# Designing a minibinder for a Bacillota DsrE/DsrF-like family protein

The target is a DsrE/DsrF-like family protein from Bacillota.

Target sequence: MDYTEYRVIFHIDERSKWKLLLGNVENLLQAADSHDDCQSITVEVLANSEAVLEYAPARSAGSYSAQMAGLHQRGVTFAACRNAMKGNGLTETDLEDFVVAVPAGVMELVKRQAQGYGYIKP

Starting binder: SAEKARRRAIRRVRSEAANHLRNVRMQAQNMEDEGDDSATALRKLRSHIAAYESKVAELEGLL

Folding the sequences together gives this model.
């Protein structure tokens, strides 16, 4: 039996899309768990623009912190574009401790797709 | 089957651990690239890297 490694990067740049995106990530993890041929699944969520504000507890409008933490414990990567952080007045210490800052969000998207990641923008 | 279910569960936990290892390695690399040389912060990240490397190796042994 052949086993498949799945890789996906979700892109979010609208603050209002977080509920939809996180639901899609949960559905994807559930589907991967039931797929007999799934060797692994790698999931990254890249936020830029105002979407990065939901990574900062003091600036957050939604109640996603616990959900993100749970997904991170399951191996989901939450990444923030540093340029978007600067544009919103955020530093790395403002973010949830599991969030990884990347230098340029669009380059992260390009780099991961070159590495065989599927691209999903909810 | 029970054996398929067991292997799937182990692969899932191994994948989770491997993704955590990738996360911590990204953090350490970003810290080094930014010129942040806090010995305490880097030592903590390297400790997490070693822990996740050990976890992945343990799970591999169960397959």
């Amino acid at each position: 039996m052949d086993y498949t490694e799945y890789r996906v990067i979700f892109h979010i740049d609208e603050r209002s899309k977080w509920k939809l995106l996180l639901g899609n990530v949960e559905n994807l993890l559930q589907a991967a768990d039931s797929h007999d041929d799934c060797q692994s699944i790698t999931v990254e969520v890249l936020a830029n623009s105002e979407a990065v504000l939901e990574y900062a507890p003091a600036r957050s409008a939604g109640s996603y912190s616990a959900q993100m933490a749970g997904l991170h414990q399951r191996g989901v990567t939450f990444a923030a574009c540093r340029n978007a952080m600067k544009g919103n007045g955020l530093t790395e210490t403002d973010l949830e401790d599991f969030v990884v800052a990347v230098p340029a969000g669009v380059m992260e998207l390009v780099k991961r797709q070159a590495q065989g990641y599927g691209y999903i923008k909810p | 089957s029970a054996e398929k279910a067991r292997r799937r569960a182990i692969r899932r936990v191994r994948s989770e651990a491997a993704n955590h290892l990738r996360n911590v390695r990204m953090q350490a690399q970003n810290m080094e690239d930014e010129g942040d040389d806090s010995a305490t912060a880097l030592r903590k990240l390297r400790s997490h890297i070693a822990a996740y490397e050990s976890k992945v190796a343990e799970l591999e042994g169960l397959l």

All structures and binding effects here come from computer prediction, not measurement.

## Along the binder's first helix

The first variant is M26F+E34K. Binder M26 rests against target V100, and binder E34 forms a salt bridge with target R82. The modelled interaction stays about the same, so the starting design remains the current lead. F26 extends to target V102 as well as V100, while K34 pairs with target E92. Having both an acid and a base nearby may let position 34 switch partners.

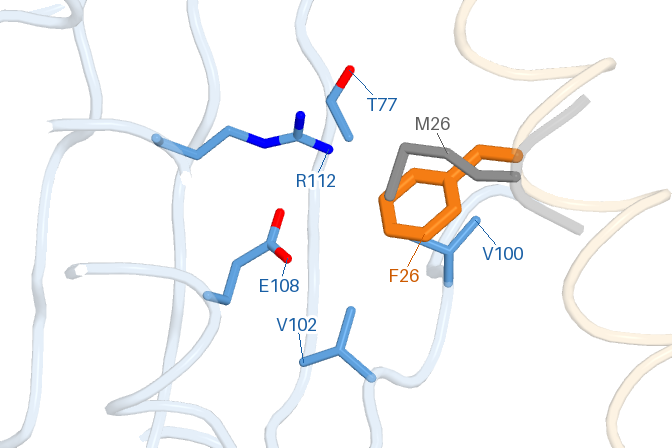
M26F near target V100 and V102, with the old side chain gray, the new one orange and target residues blue. In every panel, a dashed line is a polar contact in that particular model; only those that persist from model to model count as bonds in the text.

In R8N+N19V, binder R8 starts out salt-bridged to target D36, lying against D33 and S34 and hydrogen-bonding to the D33 backbone. Binder N19 hydrogen-bonds to target T42 and the backbones of I41 and G75. The pair is expected to hurt, and the binder cannot be placed reliably. Asparagine lacks arginine's charge and valine's side chain cannot hydrogen-bond, so either could be responsible.

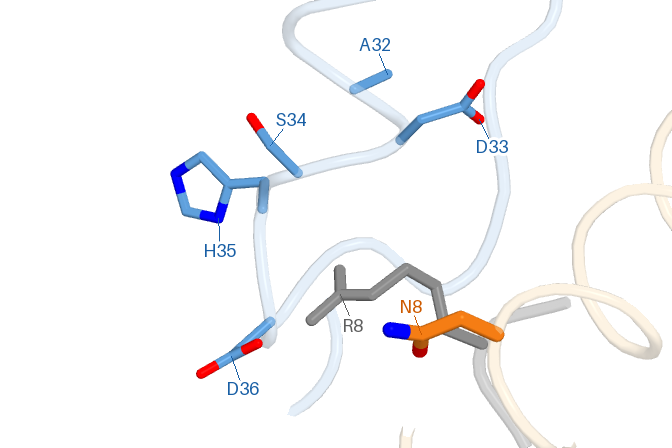
R8N near target D33 and D36, with the variant laid onto the earlier pose.

R8Y changes only the binder arginine beside target D33 and D36. The calculation disfavors it and gives no dependable pose. Tyrosine is large and can donate a hydrogen bond, but it is neutral, which suggests that this acidic patch wants positive charge.

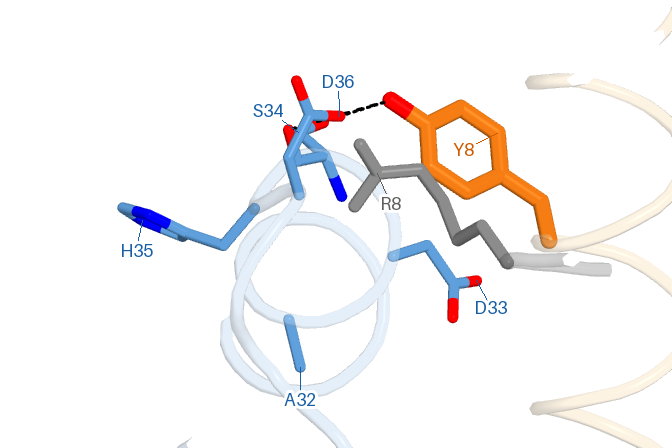
R8Y beside target D33, S34 and D36.

Next door, R7F replaces a binder residue that only grazes target Y3. The score is essentially unchanged. F7 finds no lasting partner, and binder R8 loses its contacts with target D33 and S34 while keeping the D36 salt bridge. That bridge may be R8's more important job.

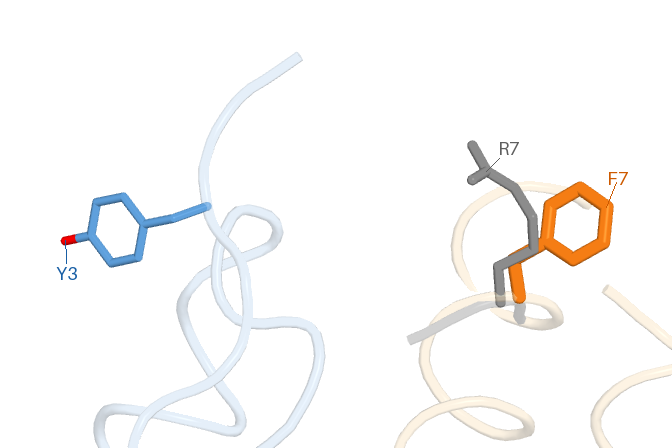
R7F near target Y3.

N19D+E34Q alters the binder's hydrogen bonds to target I41, T42 and G75, along with its salt bridge to R82. The modelled interaction gets weaker, and the pose becomes uncertain. Aspartate has asparagine's shape but cannot donate hydrogen bonds to backbone carbonyls. That is a plausible cause, though E34Q is not tested separately.

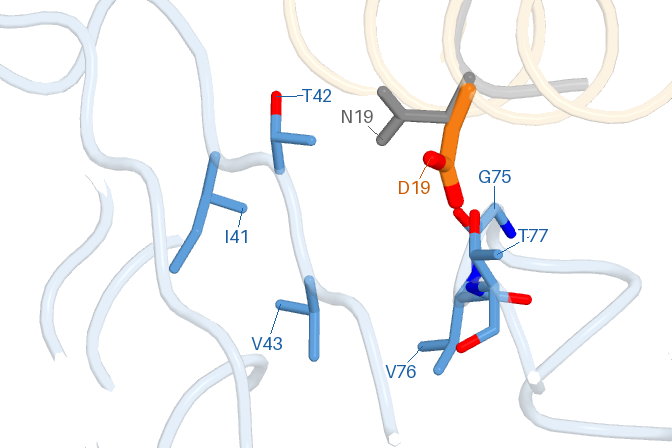
N19D near target I41, T42 and G75, with the variant laid onto the earlier pose.

K4R+R8Q combines a mutation at binder K4, which brushes target M1 and D36, with another at the arginine bridging to D36. This variant is inferior by the score, with no trustworthy placement. Glutamine is polar but uncharged, and if lost charge at position 8 is the problem, arginine at 4 does not make up for it.

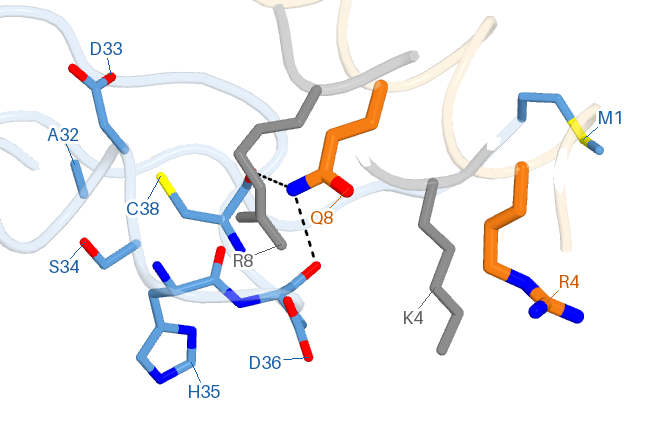
K4R+R8Q near target M1, D33 and D36.

With N23F+E34D, the binder gives up N23's faint contacts with target H72, T77 and V100, and shortens the acid paired with R82. The calculation shows no real preference. F23 lies against target E44, T77 and V100, while D34 loses the salt bridge and merely skims P103 and K111. The binder also adopts a different pose, so these are not simple local swaps.

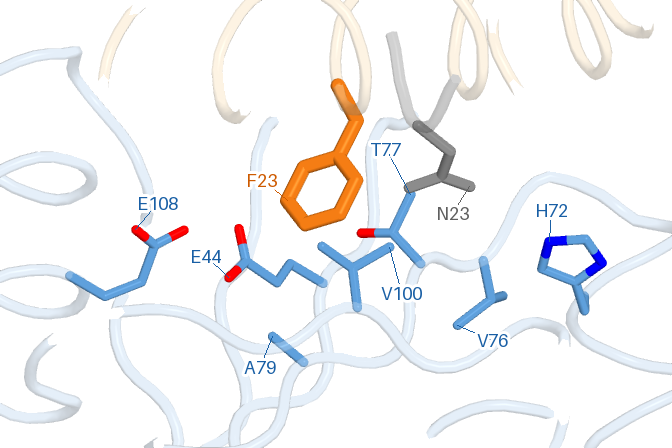
N23F near target E44, T77 and V100.

## Contacts with target D33, R74 and V100

R12Y+E16Y replaces binder R12, salt-bridged to target D33, and binder E16, which leans on target R74. It is expected to hurt binding. No reliable pose emerges, possibly because each tyrosine removes a charge that complements its target neighbor.

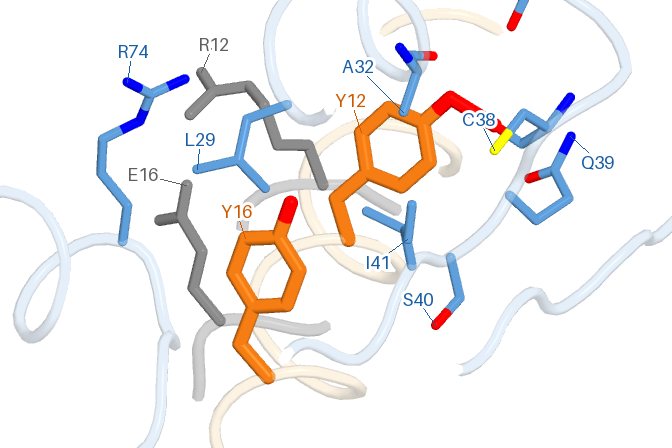
R12Y+E16Y near target A32, Q39 and R74.

R8K+R12K exchanges the binder arginines that pair with target D36 and D33, respectively. Predicted binding holds about level. Both lysines keep those salt bridges, and K8 still hydrogen-bonds to the target's D33 backbone. A long, positive side chain appears sufficient here, though the arginines stay in the current lead.

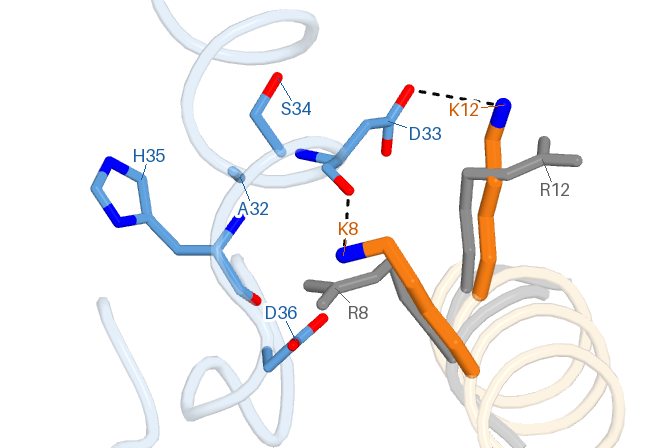
R8K+R12K beside target D33 and D36.

The same binder arginines, facing the same target aspartates, are mutated in R8Y+R12N. The result is inferior by the score, and its docking is unresolved. R8Y is already disfavored alone, so this says little about N12.

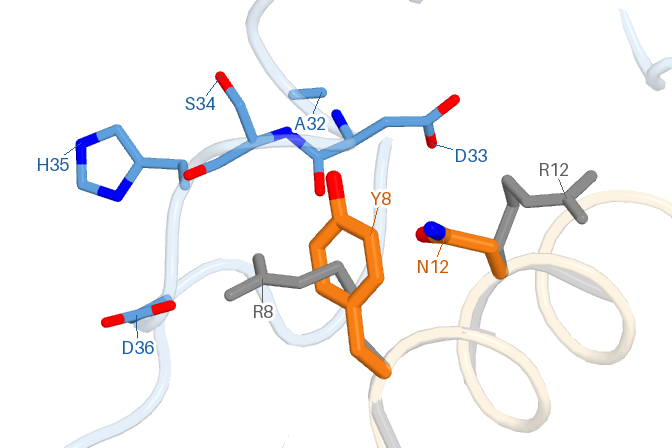
R8Y+R12N near target D33 and D36, with the variant laid onto the earlier pose.

R7K+M26F changes the binder's slight contact with target Y3 and its hydrophobic contact with V100. The modelled interaction weakens, leaving no convincing pose. The contacts do not explain this, since M26F is tolerated alongside E34K and position 7 accepts phenylalanine.

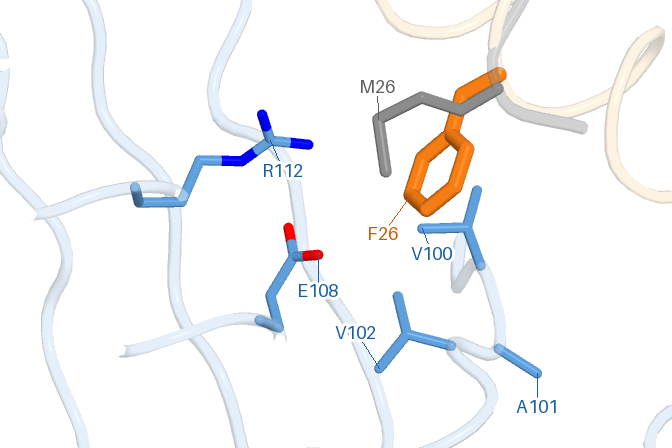
M26F near target V100, V102 and E108.

## Around target R82

N30S shortens a binder residue that hydrogen-bonds to the backbone of target A101. The calculation strongly favors it, and it becomes the current lead. S30 keeps that bond and adds hydrogen bonds to target R82 and E92, although binder R8 and H20 lose some packing. The small hydroxyl, able to both donate and accept, probably fits this polar spot better than an amide.

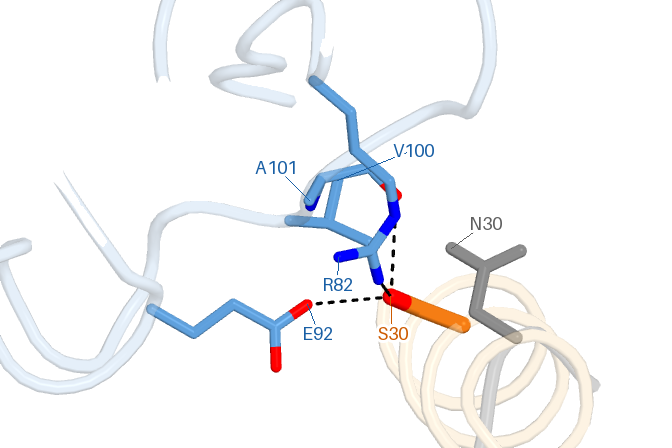
N30S among target R82, E92 and A101.

On that background comes E34W+S47F. Binder E34 lies against target R82 and forms a salt bridge with it, while S47, on the binder's second helix, has no persistent target contact. The modelled interaction gets much stronger, and both mutations join N30S in the current lead.

W34 covers target R82 and P103, and F47 settles against target H72, D97 and F98. Binder H20 gains contacts with target H72 and G75, while S30 loses its bond to E92. Aromatic rings pair well with arginine, proline and other rings, so the added buried surface likely outweighs the lost salt bridge. Neither mutation is tested alone, so the credit cannot be divided.

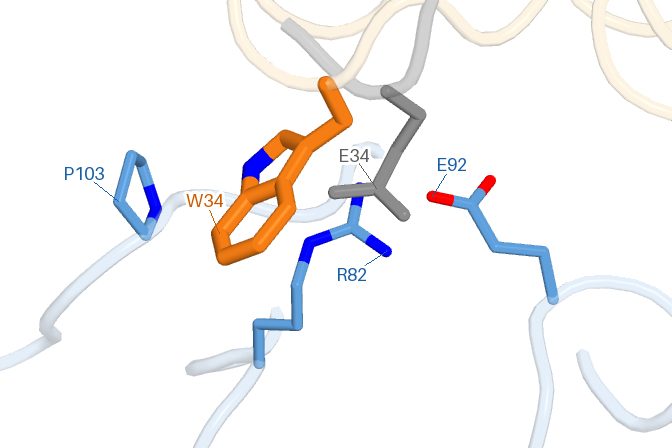
E34W near target R82, E92 and P103.

## Around target H72, R74 and E92

In the current lead, binder R12 sits near the like charge of target R74, and binder Q27 hardly reaches target V99 and V100. Mutating both, as R12N+Q27F, is expected to hurt considerably. N12 hydrogen-bonds to target D33 and F27 contacts V100, but the binder loses E16's salt bridge to R74, T40's contact with E92 and H48's with V100. The new contacts may come at the price of a poorer overall fit.

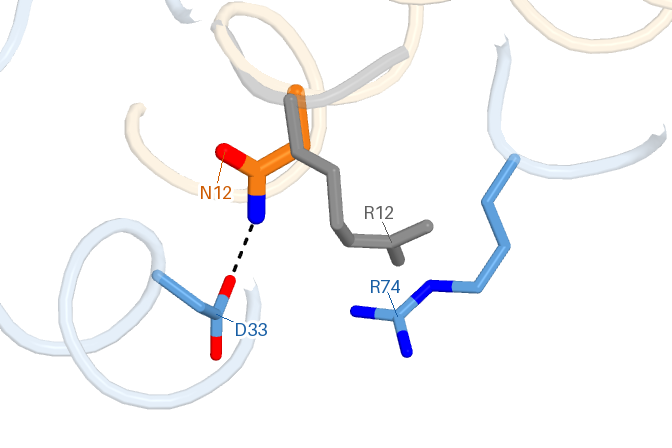
R12N near target D33 and R74.

R12M+R14Q also removes the positive charge near target R74, together with binder R14's marginal contact with target Q39. The score hardly moves, and the variant is not kept. M12 touches target A32, Q14 makes no stable contact, and small gains and losses appear elsewhere. Position 12 apparently need not be charged in this background, but relieving the repulsion brings no evident benefit.

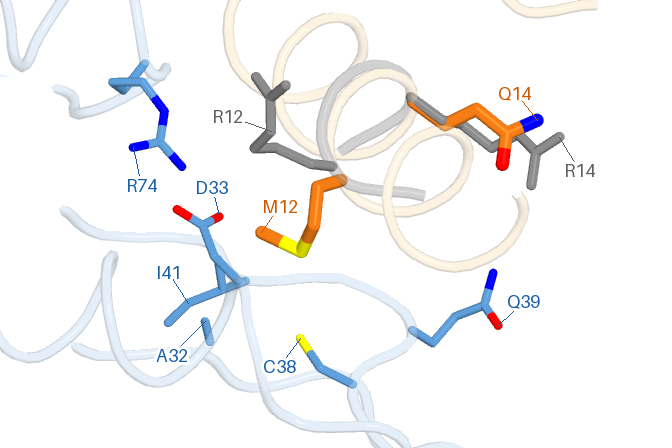
R12M+R14Q near target A32, Q39 and R74.

H20Y enlarges a binder residue that nestles against target H72, Q73 and G75, hydrogen-bonding to the backbones of H72 and Q73. It is far inferior by the score. Y20 keeps all of those contacts, so they do not explain the drop. Binder R22 and H48 lose hydrogen bonds to target Y117 and H72, respectively, hinting that the larger ring disturbs the fit elsewhere.

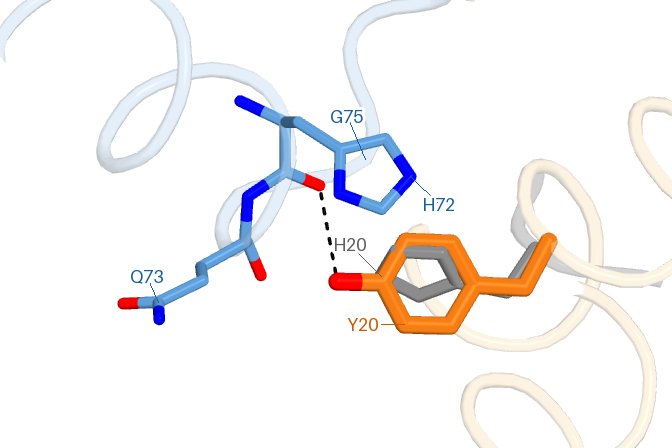
H20Y against target H72, Q73 and G75.

E16R reverses the charge of the binder residue salt-bridged to target R74. The modelled interaction becomes much weaker, and the binder's position is no longer well defined. Repulsion is the likely reason, since the new arginine would face target R74 with binder R12 already close by.

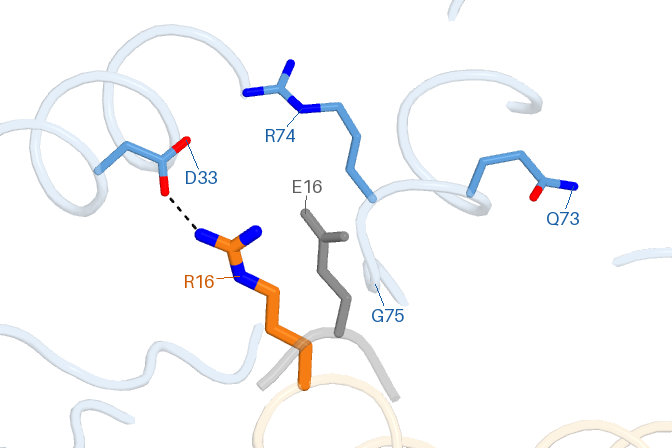
E16R near target Q73, R74 and G75.

On the binder's second helix, K44Y replaces a lysine that forms a salt bridge with target E92, hydrogen-bonds to the E92 and V99 backbones and lies along D97. The calculation heavily disfavors it. Y44 makes no consistent target contact, and the distant bridge from binder E16 to target R74 disappears too. The lysine seems to be an anchor, with an ammonium group suited to this cluster of oxygens.

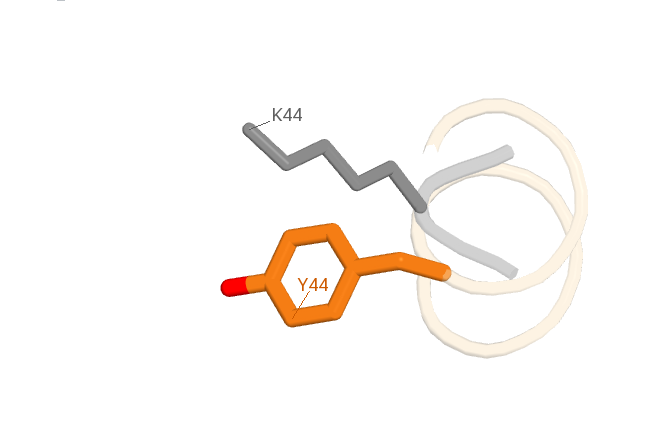
K44Y, with the old binder laid onto the new pose and no target residue close enough to draw.

E16N puts a shorter, neutral amide in place of the binder acid paired with target R74. This is expected to hurt a great deal. N16 hydrogen-bonds to the backbones of target Q73 and R74, and binder R12 regains its salt bridge to D33, but binder H20 loses packing against H72. As with E16R, the result suggests that the negative charge is hard to replace.

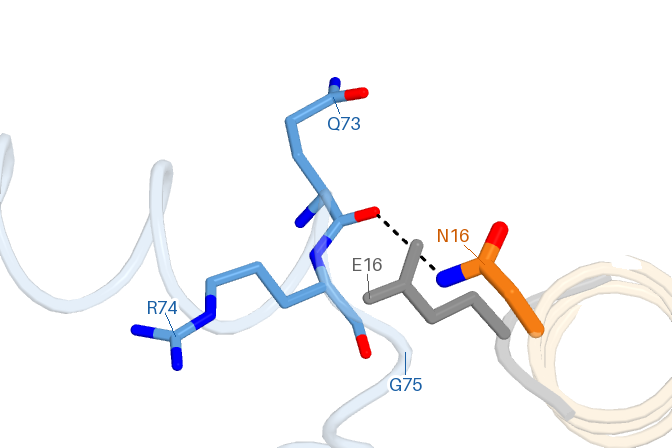
E16N near target Q73, R74 and G75.

## The interface as a whole

The best design overall is N30S+E34W+S47F. It is far superior to the start by the score, and its interface is predicted with confidence.

Final binder: SAEKARRRAIRRVRSEAANHLRNVRMQAQSMEDWGDDSATALRKLRFHIAAYESKVAELEGLL

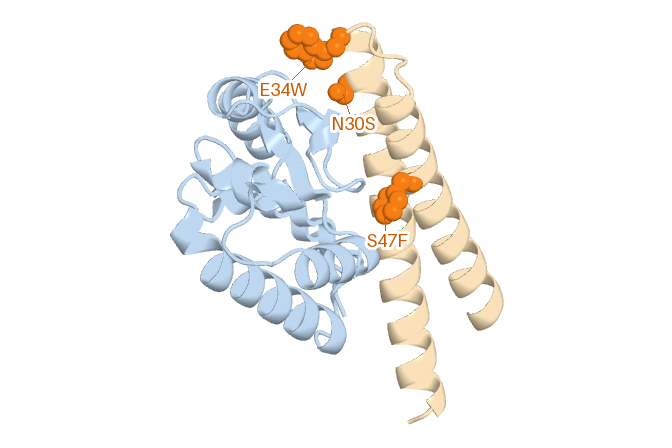
The final complex, with the target pale blue, the binder pale orange and the side chains that differ from the start as orange spheres.

The predictions favor a binder that matches the target's charges at a few anchors: arginine or lysine at binder position 8 for target D36, glutamate at 16 for R74, and lysine at 44 for E92. Between these, they favor histidine at 20 beside target H72 and Q73. Asparagine at 19, bonding to target I41 and T42, also looks worth keeping, though it is only mutated in pairs.

The predicted gains come from a small hydroxyl at binder position 30, between target R82 and A101, and from the aromatic pair of W34 over target R82 and P103 and F47 against H72, D97 and F98. Binder positions 7, 12 and 14 look more forgiving, depending on the accompanying mutations.

The calculation disfavors neutralizing the charged anchors, reversing the charge at 16 and enlarging H20 to tyrosine. On this target, aromatic rings are not expected to help as replacements for those anchors, and a new local contact can coincide with a weaker modelled interface overall.